A nanobody against a Chloroflexota thioredoxin-like protein

The starting design is a nanobody: QVQLVETGGGLVQPGGSLKLSCAASGSSFSDYGFGWYRQAPGKQRELVATMTAIGRTYSEDSVKGRFTISRDNAKNTVYLQMNSLKPEDTAVYYCNAINPRRLGNPYWGQGTQVTVSS

Its target is a thioredoxin-like fold domain-containing protein from unclassified Chloroflexota: MKIKVLGTGCYNCIKLEALLAELLGELKLKATVERVDDPVAIERYMAGELPGLVIDEVLVCESRLPGREELKSWLIQAQAIPMKQSA

This is the structural model for those sequences.
Amino acid sequence: MKIKVLGTGCYNCIKLEALLAELLGELKLKATVERVDDPVAIERYMAGELPGLVIDEVLVCESRLPGREELKSWLIQAQAIPMKQSA
Amino acid sequence: QVQLVETGGGLVQPGGSLKLSCAASGSSFSDYGFGWYRQAPGKQRELVATMTAIGRTYSEDSVKGRFTISRDNAKNTVYLQMNSLKPEDTAVYYCNAINPRRLGNPYWGQGTQVTVSS
């Protein structure tokens, strides 16, 4: 599972990263979390306000901080995203 | 798009059992993951149990060992078997369906009431 936090280290970006670390530990999920702050790279995924959340190349959320129960559900359900190397 | 209808709720005594059903209509039942949630009066809706589109399951600690999520692909139905019910399990129970390619856009049922009382 590869997670990307789209953002420049704003308050909500930092809170999202902290929440992700907590939930991944609770769920015992193996994942990498990468912060993506390059504007060109961000525009490939989203057009809305930061932060954005991408899980295994699926844009899941933009322009808000997700709720804890909501994010927990997404992390569990993301285990069914097909593993592909191609774009 | 998918439509969900929950059934099987009711009044039950402590220690009793209920089996909730979530009937899905629409396309591609096998492509969806499913979850059961509950909301007691004055509380936020909380996750109870989930099943991913590939069949992995998760249950919250408060219900682990008492509640079991399952699915029947032939009937396009997801179940929640609830055993050893307690008054604190009293809530409206909702199912949802989520496409793993669109995690932020779940479909929700309208809910079914479960009341555990002597």

All structures and outcomes here are computed, not measured. Residues are numbered sequentially along each chain, without an antibody numbering scheme.

The binder lies along the target helix running from Glu69 to Ile81. Its framework meets the early turns, where binder Glu60 forms a salt bridge with target Lys72. CDR2 covers target Ile76 and Ala80, while CDR3 reaches a hydrophobic patch around target Val60 and Trp74. This design is the first baseline, and each candidate is built on and compared with the best design so far.

1. What do R101K and L103F do in CDR3? Prediction: The candidate ranks far worse. In the baseline, binder Arg101 rests against target Pro82, and binder Leu103 nestles among target Val60, Trp74, Gln77 and Ala78. Lysine keeps the charge and phenylalanine the hydrophobicity, yet the binder cannot be placed reliably, so no new contacts explain the loss.

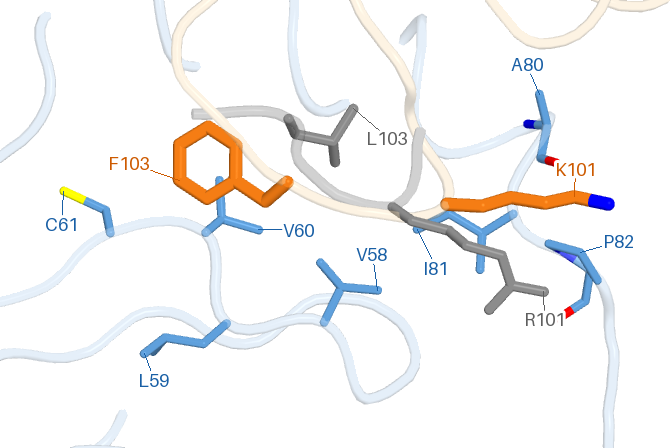
R101K and L103F are overlaid on the baseline pose, with old side chains gray, new ones orange, and target residues including Val60 and Pro82 blue. These views use one predicted model apiece and draw its polar contacts as dashes; the text counts only contacts that most of the models share.

2. How does CDR3 respond to L103P and G104F? Prediction: The modelled interaction gets much weaker, and no dependable pose emerges. Binder Leu103 makes a backbone hydrogen bond to target Trp74, which binder Gly104 only grazes. Proline restricts the backbone and phenylalanine adds bulk, so either could distort this stretch.

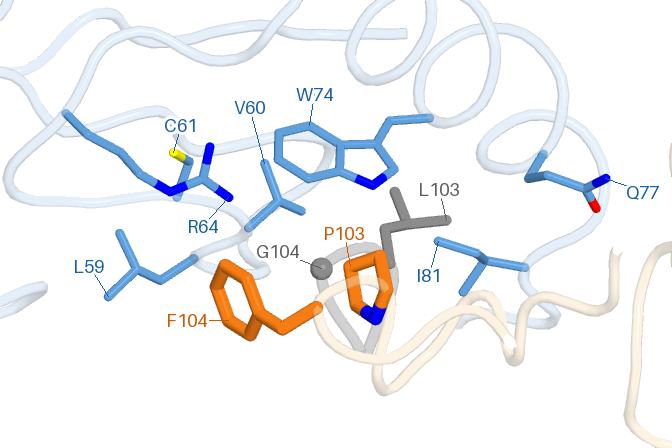
L103P and G104F appear beside target Val60, Arg64 and Trp74.

3. What follows from I54T in CDR2 and P100A in CDR3? Prediction: Predicted affinity decreases sharply. Both original residues touch target Ala80, and the proline also meets target Ile81. The smaller replacements offer less hydrophobic surface, which may be why the binder's position becomes uncertain.

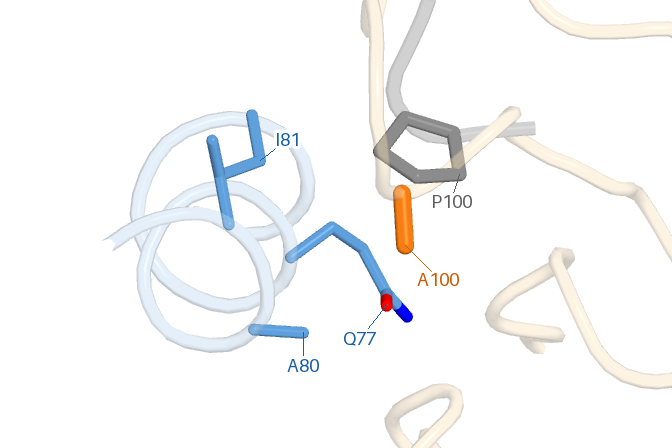
P100A is shown with target Gln77, Ala80 and Ile81.

4. What about G33T in CDR1 with A53S in CDR2? Prediction: This pair is predicted to bind far worse. Binder Gly33 and Ala53 both skim target Gln77, so there may be little room for added atoms. Without a trustworthy pose, crowding remains an inference.

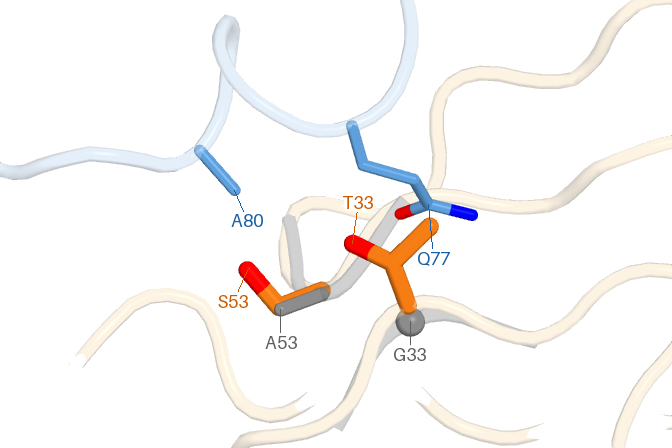
G33T and A53S are overlaid on the baseline pose near target Gln77 and Ala80.

5. How do T52D in CDR2 and L103V in CDR3 fare? Prediction: They rank far worse, leaving the complex unresolved. Binder Thr52 lies against target Ile76, a nonpolar neighbor that probably suits a charged aspartate poorly. Valine may also be too short to fill leucine's place between target Val60 and Trp74.

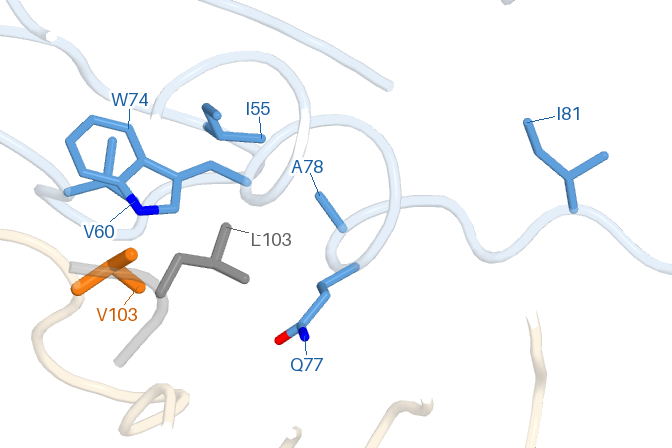
L103V is drawn among target Val60, Trp74 and Ala78.

6. What happens with R56N in CDR2 and P100Y in CDR3? Prediction: The modelled interaction becomes far weaker. Binder Arg56 hydrogen-bonds to target Gln79, which the shorter asparagine may not reach. Tyrosine replaces a compact, rigid proline beside target Ala80 and Ile81. No credible placement shows which change matters more.

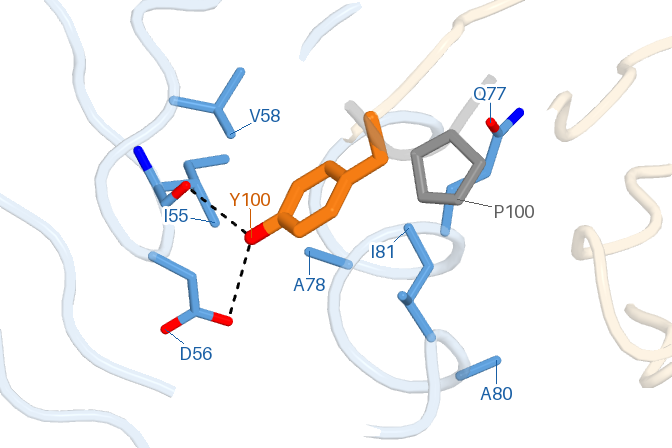
P100Y appears with target Val58, Ala80 and Ile81.

7. What comes of D31R in CDR1 and G104S in CDR3? Prediction: Predicted affinity increases, and both changes enter the baseline. Where glycine made only glancing contact, binder Ser104 hydrogen-bonds to the backbone of target Val60 and leans on target Trp74. Binder Tyr58 loses its hydrogen bond to target Lys72. Position 31 has no lasting contact before or after, so serine is the likelier contributor, though the charge reversal could also matter.

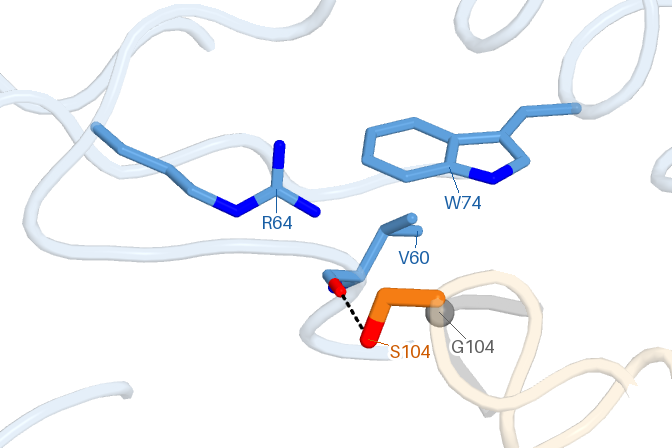
G104S is shown beside target Val60, Arg64 and Trp74.

8. How do T50I in CDR2 and R101W in CDR3 affect the design? Prediction: The modelled interaction gets much stronger, and this becomes the baseline. Binder Thr50 scarcely reached the helix, whereas isoleucine fits against target Ser73, Ile76 and Gln77. Tryptophan trades arginine's contact with target Pro82 for target Val58, Ile81, Met83 and Gln85, and hydrogen-bonds to the Ile81 backbone. Both changes plausibly help by burying more nonpolar surface. Elsewhere, binder Ile54 reaches target Met83 and binder Tyr58 regains its bond to target Lys72, while binder Tyr37 loses its bond to target Ser73.

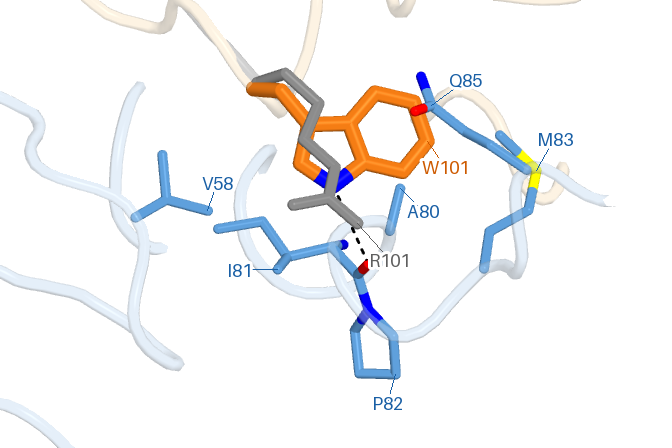
R101W is drawn with target Val58, Ile81, Met83 and Gln85.

9. What do G33T and F34Y do in CDR1? Prediction: The candidate is predicted to bind far worse and has no settled pose. Binder Phe34 hydrogen-bonds to target Gln77 through its backbone. Tyrosine could do the same, but its hydroxyl, or the branched threonine next door, may shift that backbone.

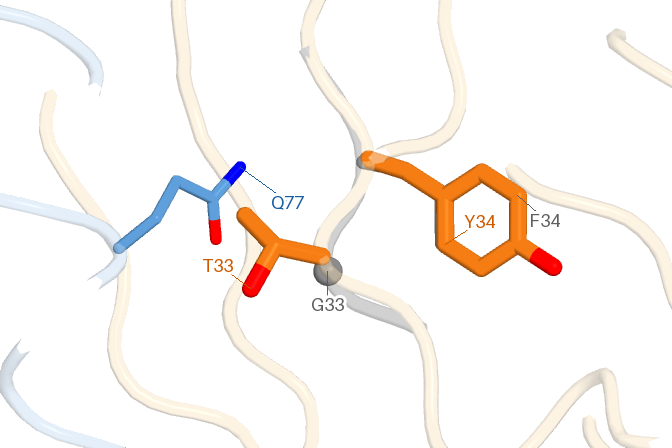
G33T and F34Y are overlaid on the baseline pose beside target Gln77.

10. What results from G33Y in CDR1 and M51Q in CDR2? Prediction: Predicted affinity decreases steeply. Both original residues only brush target Gln77. A large ring may not fit glycine's space, and polar glutamine may support CDR2 less well than methionine, but the new pose is too uncertain to tell.

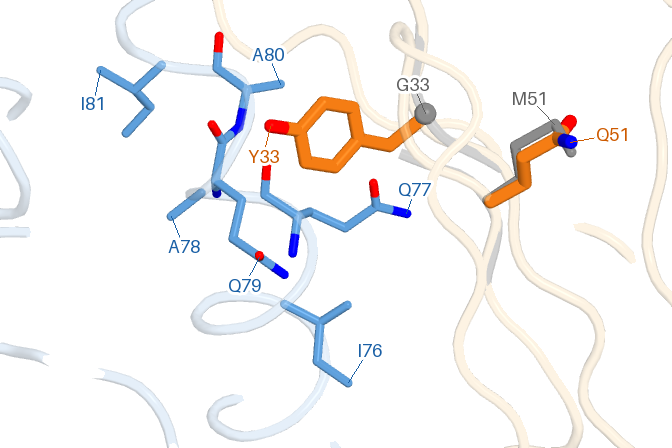
G33Y and M51Q are overlaid on the baseline pose near target Ile76, Gln77 and Ala80.

11. How does CDR3 take I98V and N99H? Prediction: The candidate ranks better, and both changes are carried forward. Binder Val98 keeps isoleucine's contact with target Gln77 using a smaller side chain. Binder His99 just reaches target Gln85, where asparagine had no consistent partner. These small differences do not clearly explain the gain.

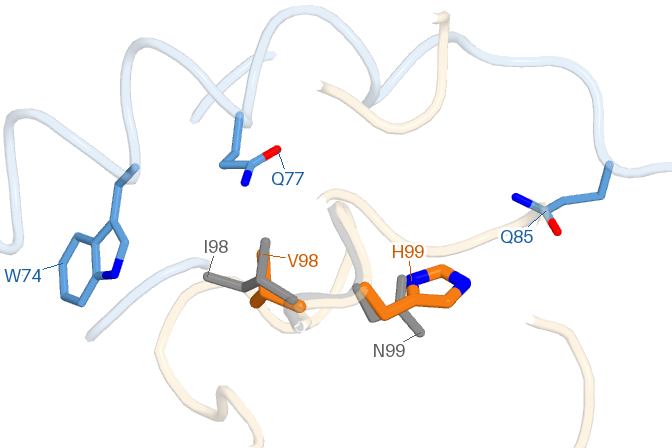
I98V and N99H appear with target Trp74, Gln77 and Gln85.

12. What about Y58M in CDR2 with L103Q in CDR3? Prediction: The modelled interaction gets far weaker, with no reliable arrangement of the chains. Binder Tyr58 spans target Leu27, Lys72 and Ile76 and hydrogen-bonds to the lysine. Methionine lacks both its ring and its hydroxyl, while glutamine brings a polar amide to leucine's hydrophobic site. Either could be costly.

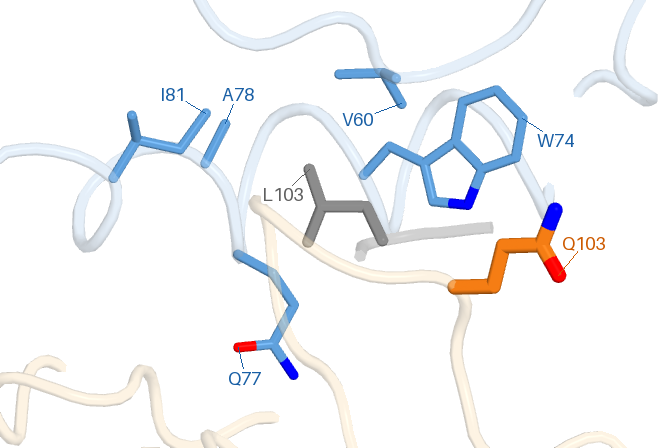
L103Q is overlaid on the baseline pose among target Val60, Trp74 and Ala78.

13. Where do V98Y and P100V in CDR3 lead? Prediction: The candidate ranks worse. Binder Tyr98 adds target Trp74 to the existing Gln77 contact, binder Val100 keeps proline's partners, and binder Tyr37 recovers its bond to target Ser73. However, binder Trp101 loses its hydrogen bond to target Ile81, and binder Leu103 leaves target Gln77. The changes seem to displace their neighbors in the loop.

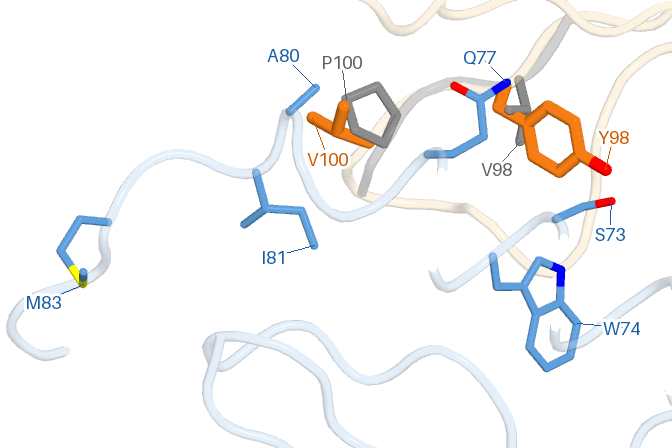
V98Y and P100V are shown with target Trp74, Gln77, Ala80 and Ile81.

14. What is the effect of P100W and L103F in CDR3? Prediction: Predicted affinity decreases. Binder Trp100 keeps target Ile81 and exchanges Ala80 for Lys84 and Gln85. Binder Phe103 adds target Ile55 and Ile81 to leucine's contacts, so a ring can fit here. Yet binder Trp101 loses target Val58 and its hydrogen bond to Ile81, and binder Phe34 loses its bond to target Gln77. Those losses apparently outweigh the added contacts.

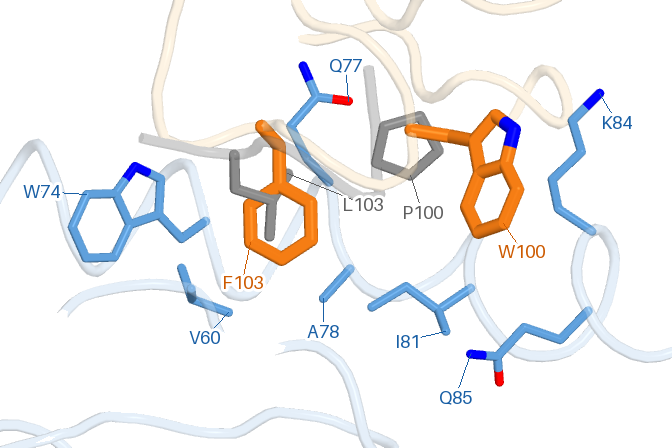
P100W and L103F appear among target Val60, Trp74, Ile81 and Lys84.

15. How do G33H in CDR1 and T52K in CDR2 fare? Prediction: They rank far worse, and the binder's placement is unclear. Histidine may crowd target Gln77, while lysine puts a long, charged side chain where threonine met nonpolar target Ile76.

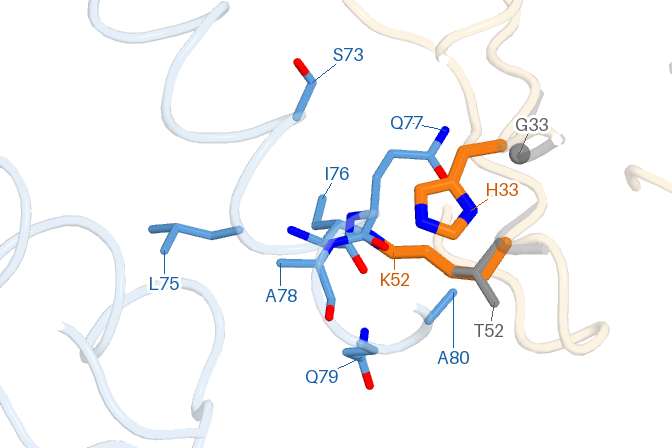
G33H and T52K are overlaid on the baseline pose beside target Ile76 and Gln77.

16. What do A53L and I54L do in CDR2? Prediction: The candidate is predicted to bind much worse. In the baseline, binder Ala53 and Ile54 both contact target Met83. Neither leucine does, although binder Leu54 retains target Ala80. The disturbance seems to spread to CDR3, where binder Pro100 leaves target Ala80 and binder Trp101 loses both its packing and its hydrogen bond with target Ile81.

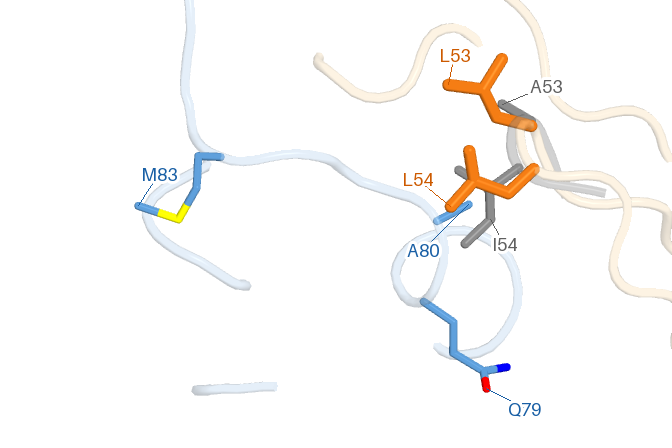
A53L and I54L are drawn with target Gln79, Ala80 and Met83.

The best design is candidate 11, which carries D31R, T50I, I98V, N99H, R101W and G104S. It ranks far better than the start and has a confidently predicted interface.

Its sequence is: QVQLVETGGGLVQPGGSLKLSCAASGSSFSRYGFGWYRQAPGKQRELVAIMTAIGRTYSEDSVKGRFTISRDNAKNTVYLQMNSLKPEDTAVYYCNAVHPWRLSNPYWGQGTQVTVSS

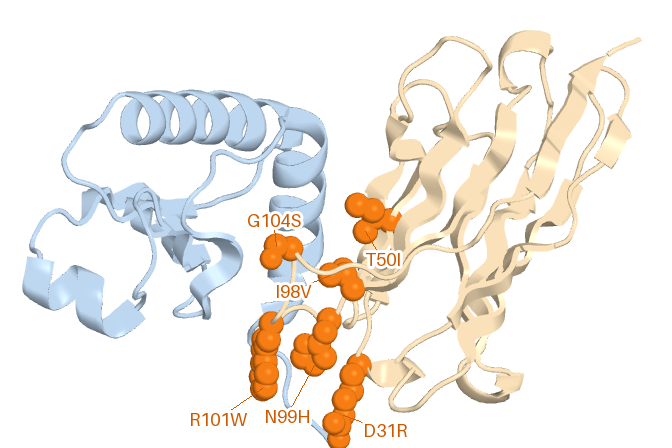
The final complex shows the target in pale blue and the binder in pale orange, with changed side chains as orange spheres.

The predictions favor a binder that covers the target helix with closely fitting hydrophobic side chains, supported by hydrogen bonds. In CDR2, that means branched Ile50 and Ile54, compact Thr52 and Ala53, and aromatic Tyr58. In CDR3, it means compact Val98 and Pro100, a tryptophan at 101 that can bond to the target backbone, leucine at 103, and a small polar serine at 104. Binder Arg56, Glu60 and the Phe34 backbone supply polar links to target Gln79, Lys72 and Gln77, respectively.

The predictions disfavor replacing binder Gly33, Pro100 or Leu103, placing a charge at 52, or enlarging 53, though all changes come in pairs and no single effect is isolated. They also disfavor extra bulk that costs binder Trp101 its hydrogen bond, even when new contacts appear.